# Editing a minibinder against Aeromonas sigma-24

A lone arginine stands at one end of a largely hydrophobic, helical surface on the RNA polymerase subunit sigma-24 from Aeromonas. What should a 67-residue minibinder offer such a site? Every structure and effect described here is computed, and none is measured.

Target sequence: MNDKPALNSVGAALYRYAYFMTQSQDLSESMVFLVQDRARMMLSHTRHQMPLVWLVKMLREYCLHLQLDEGVNAERRGDGYFTESDLNTPVNHLIEKVRDEIIQLPLYLREPLVLQIVFGMSIRDIAWLLGVTALNIEKRVFDAKSIIFYKSVATH

Starting binder: MTLFEIIEKRVKKLKKLFKKTGSFDDDDVKKKLFKLKEIILLYFANQDGDVEFDDDDEVEKAAEKFL

Backbone model:
Amino acid sequence: MNDKPALNSVGAALYRYAYFMTQSQDLSESMVFLVQDRARMMLSHTRHQMPLVWLVKMLREYCLHLQLDEGVNAERRGDGYFTESDLNTPVNHLIEKVRDEIIQLPLYLREPLVLQIVFGMSIRDIAWLLGVTALNIEKRVFDAKSIIFYKSVATH
Amino acid sequence: MTLFEIIEKRVKKLKKLFKKTGSFDDDDVKKKLFKLKEIILLYFANQDGDVEFDDDDEVEKAAEKFL
């Protein structure tokens, strides 16, 4: 088991965030490892637990660095609308279809939604993390959710 | 019941409703699909936990409060 009190318990959440951001299993595993390794080194000098928001901030910085260079490839398919055939497939297919809808969101909508879903962060915490107003984040989250839920009932 | 099992149950109900209506434009179908997506988002939030619910009403309340 791990010796870092918060690191192992949040590792899966960190991975889920990284996957929504990078769309790559290999990158996500690498980013989470780097965050956990850096956090472990910092804790060896103190007995304080590292707050989750600091781990998320580190992970976000790693993920955004890659997306500025190469990780913005949103080539994942799943063209949005649910069909009768989707209801006849295994449930994992439907779950993955919704995951792909989130991944296909523009970054400025995807990021605050994923922070809310994966980490349960409040609008104000997300605003602090992203360096913008709470009103801005509230609008982004609303728009992101509207896209995801409206897509299932597209009229055109 | 786990969230995965609840999602399976809701998909079966949605499939039955779709057979009656024939359209995703039907208000009842849209409402059930909306709720299904909310529960799937809750599933993403709890993927690593052994979260179980006694019935569908507990899941709906959890999904509404989560989102």

Edits always refer to the binder, and each variant is compared with the template, the best design so far.

## E8F/A45R

E8, in the binder's first helix, touches target V91, and A45, in its second, touches target I117. Do larger side chains help?

Predicted affinity stays about level. F8 keeps the V91 contact, while R45 adds hydrogen bonds involving target R16 and the backbone of Q116 and I117. Exposed polar groups already bond with water, which may explain the poor return. The template stays.

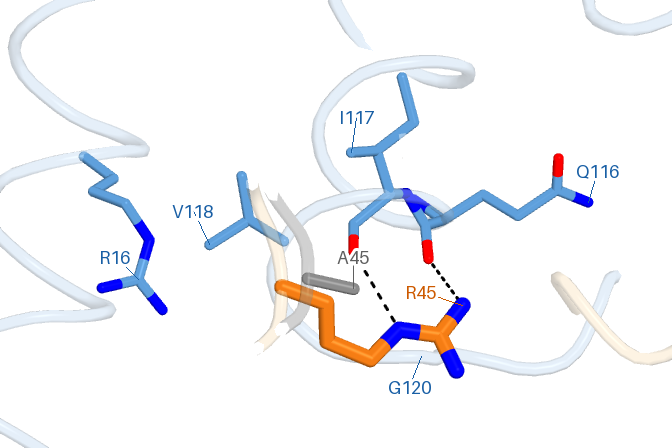
A45R near target R16, Q116 and I117, with the old side chain gray, the new one orange and target residues blue. In every panel, a dashed line is a polar contact in that particular model; the text follows the consensus of the predictions, so the two can differ.

## F34Y/I40W

In the second helix, F34 rests on target F149 and I40 on target I95 and V98. Is there room for a hydroxyl and a tryptophan?

The predicted effect is strongly negative, and no reliable pose emerges. Tryptophan may crowd a space that suits isoleucine, though the tyrosine could also be responsible.

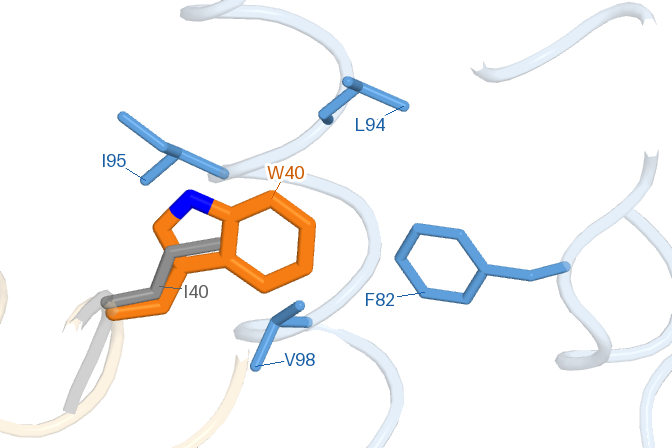
I40W beside target F82, L94, I95 and V98.

## A45N/D48W

A45 touches target I117, while loop residue D48 meets target A12 and forms a salt bridge with R16. What happens with an amide and a large ring here?

Computed binding hardly moves, so neither edit is kept. W48 finds no lasting partner, but N45 hydrogen-bonds to the target's I117 backbone and binder N46 to R16. These bonds may offset the lost salt bridge.

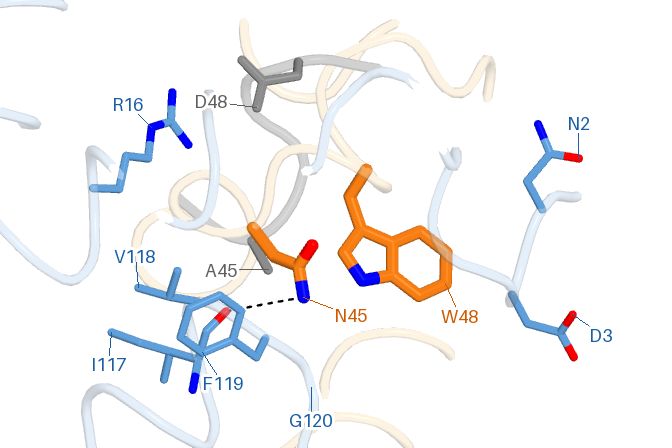
A45N/D48W near target R16 and I117.

## F24W/F34M

Loop residue F24 lies against target F82, T83, E84 and L87, and F34 against target F149. Must both be phenylalanine?

Apparently not: predicted affinity is essentially unchanged, and the template stands. W24 trades target F82 for V153, and M34 still reaches F149. Both remain hydrophobic, which probably preserves similar coverage.

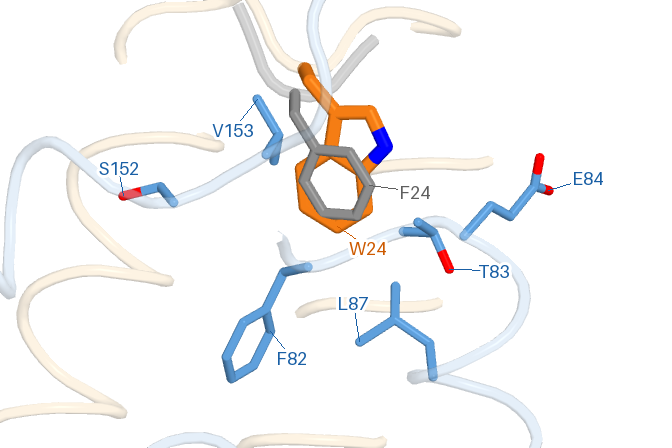
F24W among target F82, T83, E84, L87 and V153.

## F24S/K37M

F24 covers the target patch around L87. K37, in the second helix, touches target F82 and F149, pairs with E101 and hydrogen-bonds to the I148 backbone. How do serine and methionine compare?

This variant is predicted to bind worse. S24 loses its hold on the target, and M37 keeps hydrophobic contacts but makes neither polar bond. Leaving target E101 without its charged partner is a plausible cost, although the edits cannot be separated.

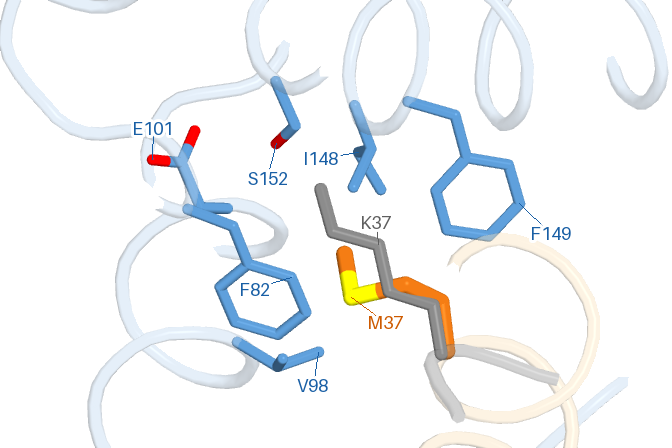
K37M near target F82, V98, E101, I148 and F149.

## F44W/Q47D

F44, late in the second helix, sits among target F20, I95, V98, R99 and I102, its backbone bonded to R16. Loop residue Q47 also touches target R16. What do a bigger ring and an acid bring?

Computed binding goes down. W44 gains a hydrogen bond to the target's I95 backbone but loses V98 and I102, suggesting that it seats less deeply. D47 forms a salt bridge with R16, but binder D48 loses its own.

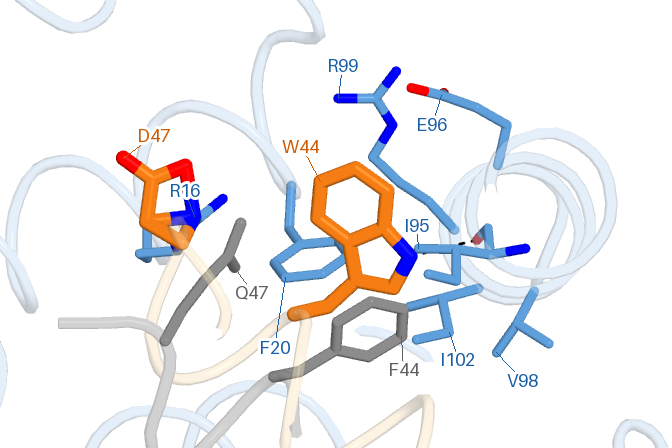
F44W/Q47D with target R16, F20, I95, V98, R99 and I102.

## F4I/D25E

F4, early in the first helix, touches target V91, N92 and I95, while loop residue D25 has no regular partner. What follows from shrinking one and lengthening the other?

Predicted affinity rises, and this variant becomes the template. I4 only grazes target I95, and E25 brushes the target's tail from V153 to H156. Such faint contacts do not explain the gain.

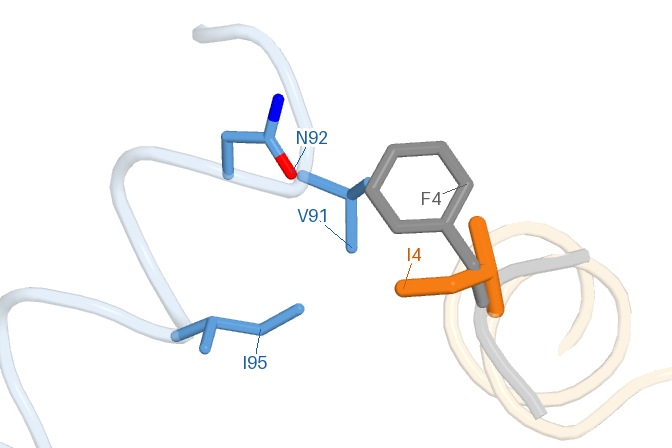
F4I beside target V91, N92 and I95.

## E38L/L41F

Along the second helix, E38 touches target F149 and L41 touches target I117. How does the site take a leucine and a phenylalanine?

The pair is expected to help, and both edits carry forward. F41 reaches target V98, I102, L113, I117, I148 and F149, apparently filling a pocket that leucine left partly empty. L38 gives F149 an uncharged neighbor, so either edit may contribute.

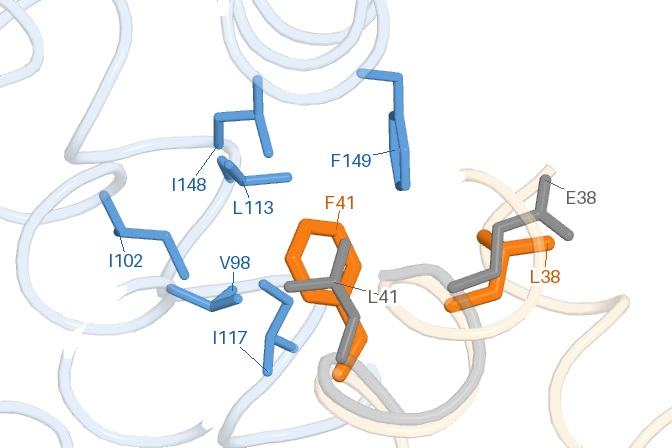
E38L/L41F among target V98, I102, L113, I117, I148 and F149.

## F24W/F66A

F24 now touches target T83, E84 and L87. F66, in the third helix, rests on target I117 and bonds to K145 through its backbone. Can one ring grow while the other goes?

The predicted effect is negative. W24 exchanges target E84 for V153, while A66 loses both partners and merely skims Q116. Since W24 was tolerated earlier, losing F66 is the likelier cause.

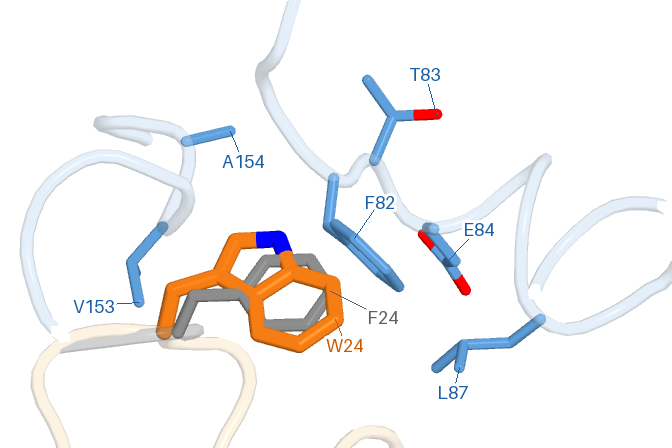
F24W near target T83, E84, L87 and V153.

## L38F/A45V

L38 touches target F149, and the A45 backbone now bonds to target R16. Is more hydrophobic bulk useful?

Here computed binding goes down. F38 stays on F149 and V45 touches target I117, but the backbone bonds from binder positions 44 and 45 to R16 disappear. Valine branches close to the backbone and may disturb the end of this helix.

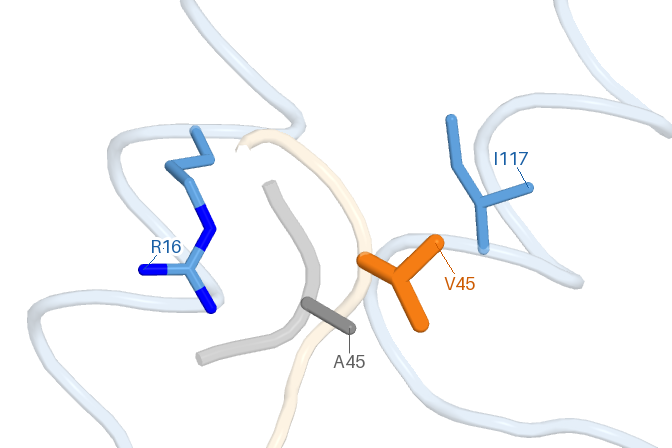
A45V between target R16 and I117.

## I7L/L33I

I7, in the first helix, meets target V91 and I95. L33, in the second, meets target F82 and V153. Can simply swapping isomers matter?

The variant is predicted to bind better and becomes the template. L7 keeps the same partners and I33 retains only F82, while binder I4 gains target V91 and binder K37 gains target V98. A subtly closer fit may be the reason.

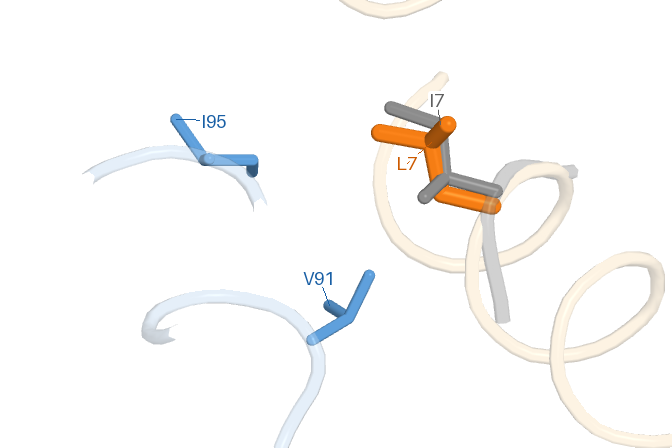
I7L against target V91 and I95.

## A45V/Q47K

The A45 backbone and Q47 both meet target R16. What do valine and lysine do beside this arginine?

Predicted affinity falls. V45 has only glancing contact with target R16 and I117, and K47 holds nothing consistently. Like charges may repel, but valine has now appeared in two poorer variants and is also suspect.

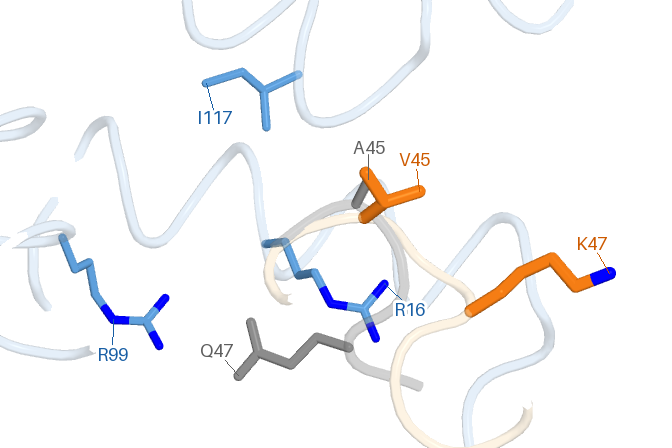
A45V/Q47K near target R16, R99 and I117.

## F24Q/Q47N

F24 touches target F82, T83, E84 and L87, and Q47 leans on target R16. Can a pair of amides serve?

Computed binding holds about steady, and the template is retained. Q24 moves to target Y81, which also hydrogen-bonds with binder E25, while N47 bonds to R16. The loop seems able to find alternatives, making a ring at 24 dispensable.

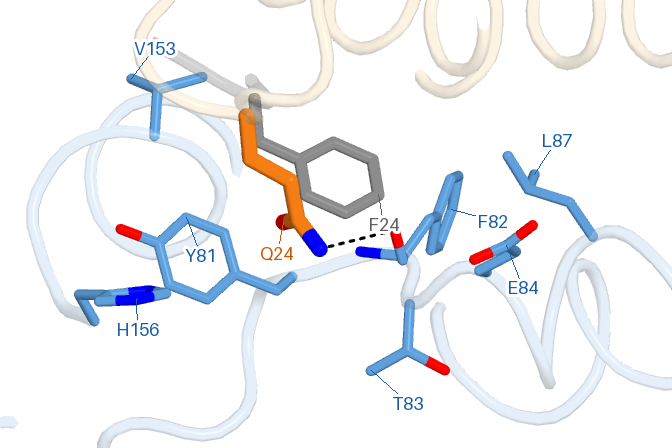
F24Q near target Y81, F82, T83, E84 and L87.

## L38I/F44E

L38 touches target F149, and F44 occupies the hollow by target F20 and I102, bordered by R16 and R99. How do an isomer and an acid fare?

These edits are expected to hurt badly. I38 keeps its partner, and E44 forms salt bridges with both arginines but loses target F20, I95, V98 and I102. Charge pairing at the rim probably cannot replace a buried ring.

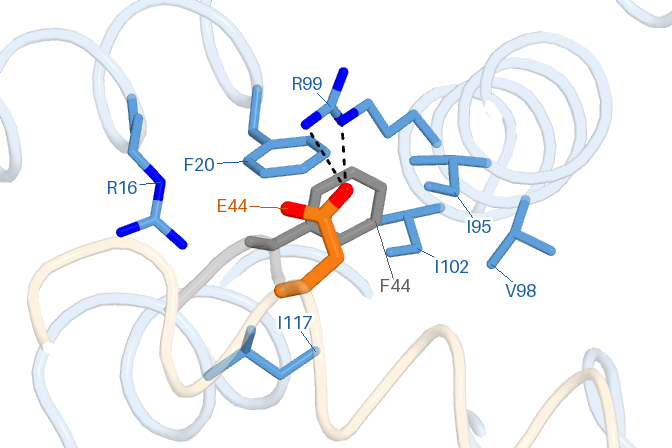
F44E among target R16, F20, I95, V98, R99 and I102.

## K15Q/F41N

K15, in the first helix, hydrogen-bonds to target N88, and F41 fills the pocket around target L113. Will amides do in these places?

Predicted affinity falls sharply, with no trustworthy placement of the binder. Glutamine can still hydrogen-bond, so the likelier cause is a small, polar asparagine facing a hydrophobic pocket.

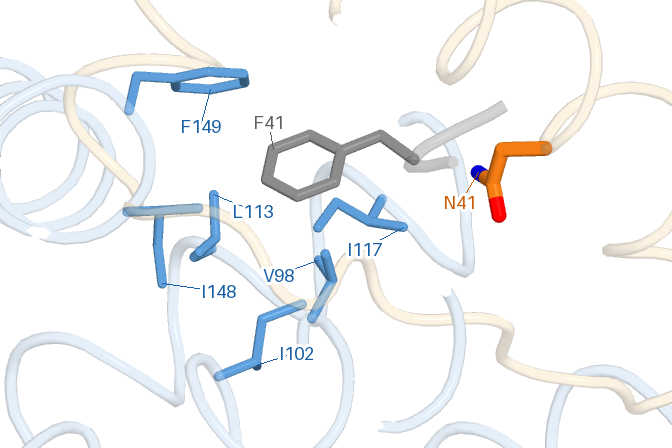
F41N laid onto the template's pose, with target V98, I102, L113, I117, I148 and F149.

## V11L/K30I

V11, in the first helix, touches target L94, and K30, in the second, touches target V153. Does a more hydrophobic pair suit them?

Computed binding goes down steeply and the pose shifts. L11 still meets L94, but I30 loses contact, and binder K37, L38 and F41 lose target F82, F149 and I102, respectively. The longer leucine may push the binder out of register, though I30 could share the blame.

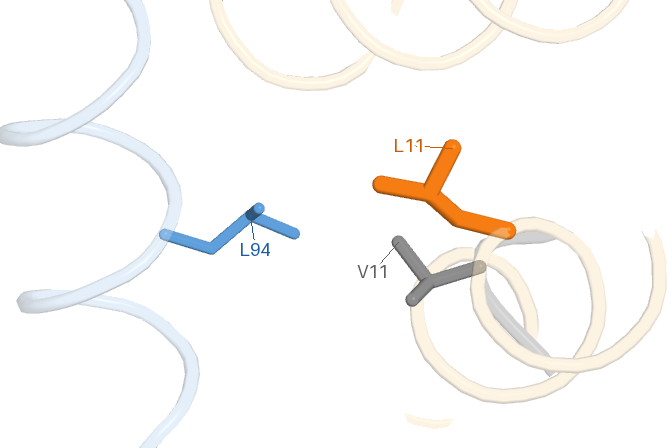
V11L beside target L94, with the old binder laid onto the new pose.

## L7N/F18L

In the first helix, L7 covers target V91 and I95, and F18 covers target E84 and L87. What comes of a polar residue at one end and a smaller one at the other?

The variant is predicted to bind far worse, and its pose is uncertain. Asparagine suits neither a helix nor this greasy surface, and leucine covers less than a ring, so both may weaken the fit.

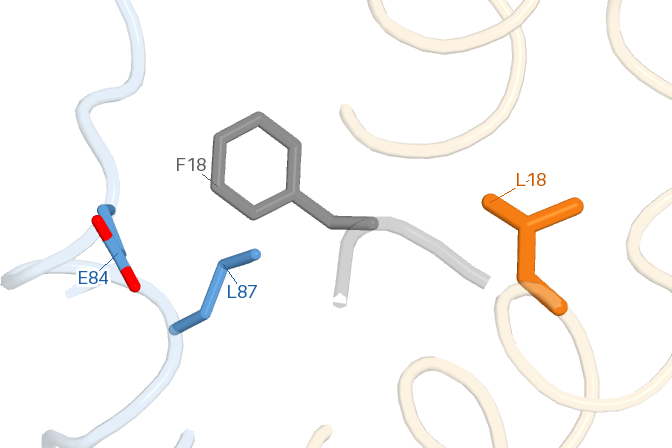
F18L laid onto the template's pose, with target E84 and L87.

## What the target wants

The best design carries F4I/I7L/D25E/L33I/E38L/L41F. Its interface is modelled confidently, and it is predicted to bind far better than the start.

Final binder: MTLIEILEKRVKKLKKLFKKTGSFEDDDVKKKIFKLKLIIFLYFANQDGDVEFDDDDEVEKAAEKFL

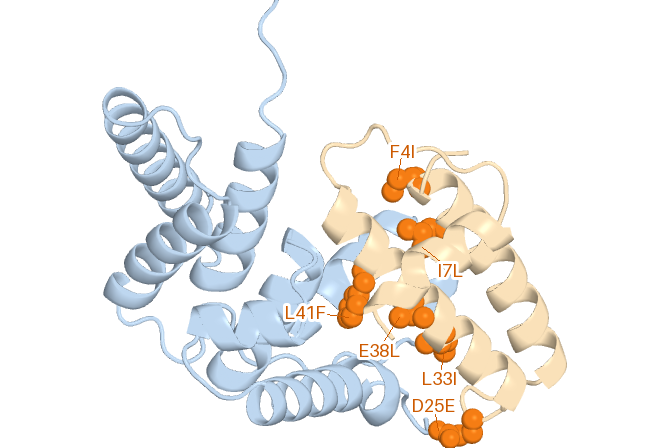
The final complex, with the target pale blue, the binder pale orange and side chains that differ from the start as orange spheres.

Because the edits came in pairs, preferences at single positions are inferences. The predictions favor binder phenylalanines at 41 and 44, filling the hydrophobic surface around target V98 and I102, with compact I40 alongside. They favor K37 paired with target E101, L38 against target F149 and F66 over target I117. On the binder's first helix, L7, V11 and F18 suit the target's stretch from L87 to I95.

Binder position 24 is more forgiving, and extra polar bonds near target R16 bring no clear predicted gain. The predictions argue against polar residues at binder positions 7, 41 and 44, extra bulk at 11, 40 and 44, and valine at 45.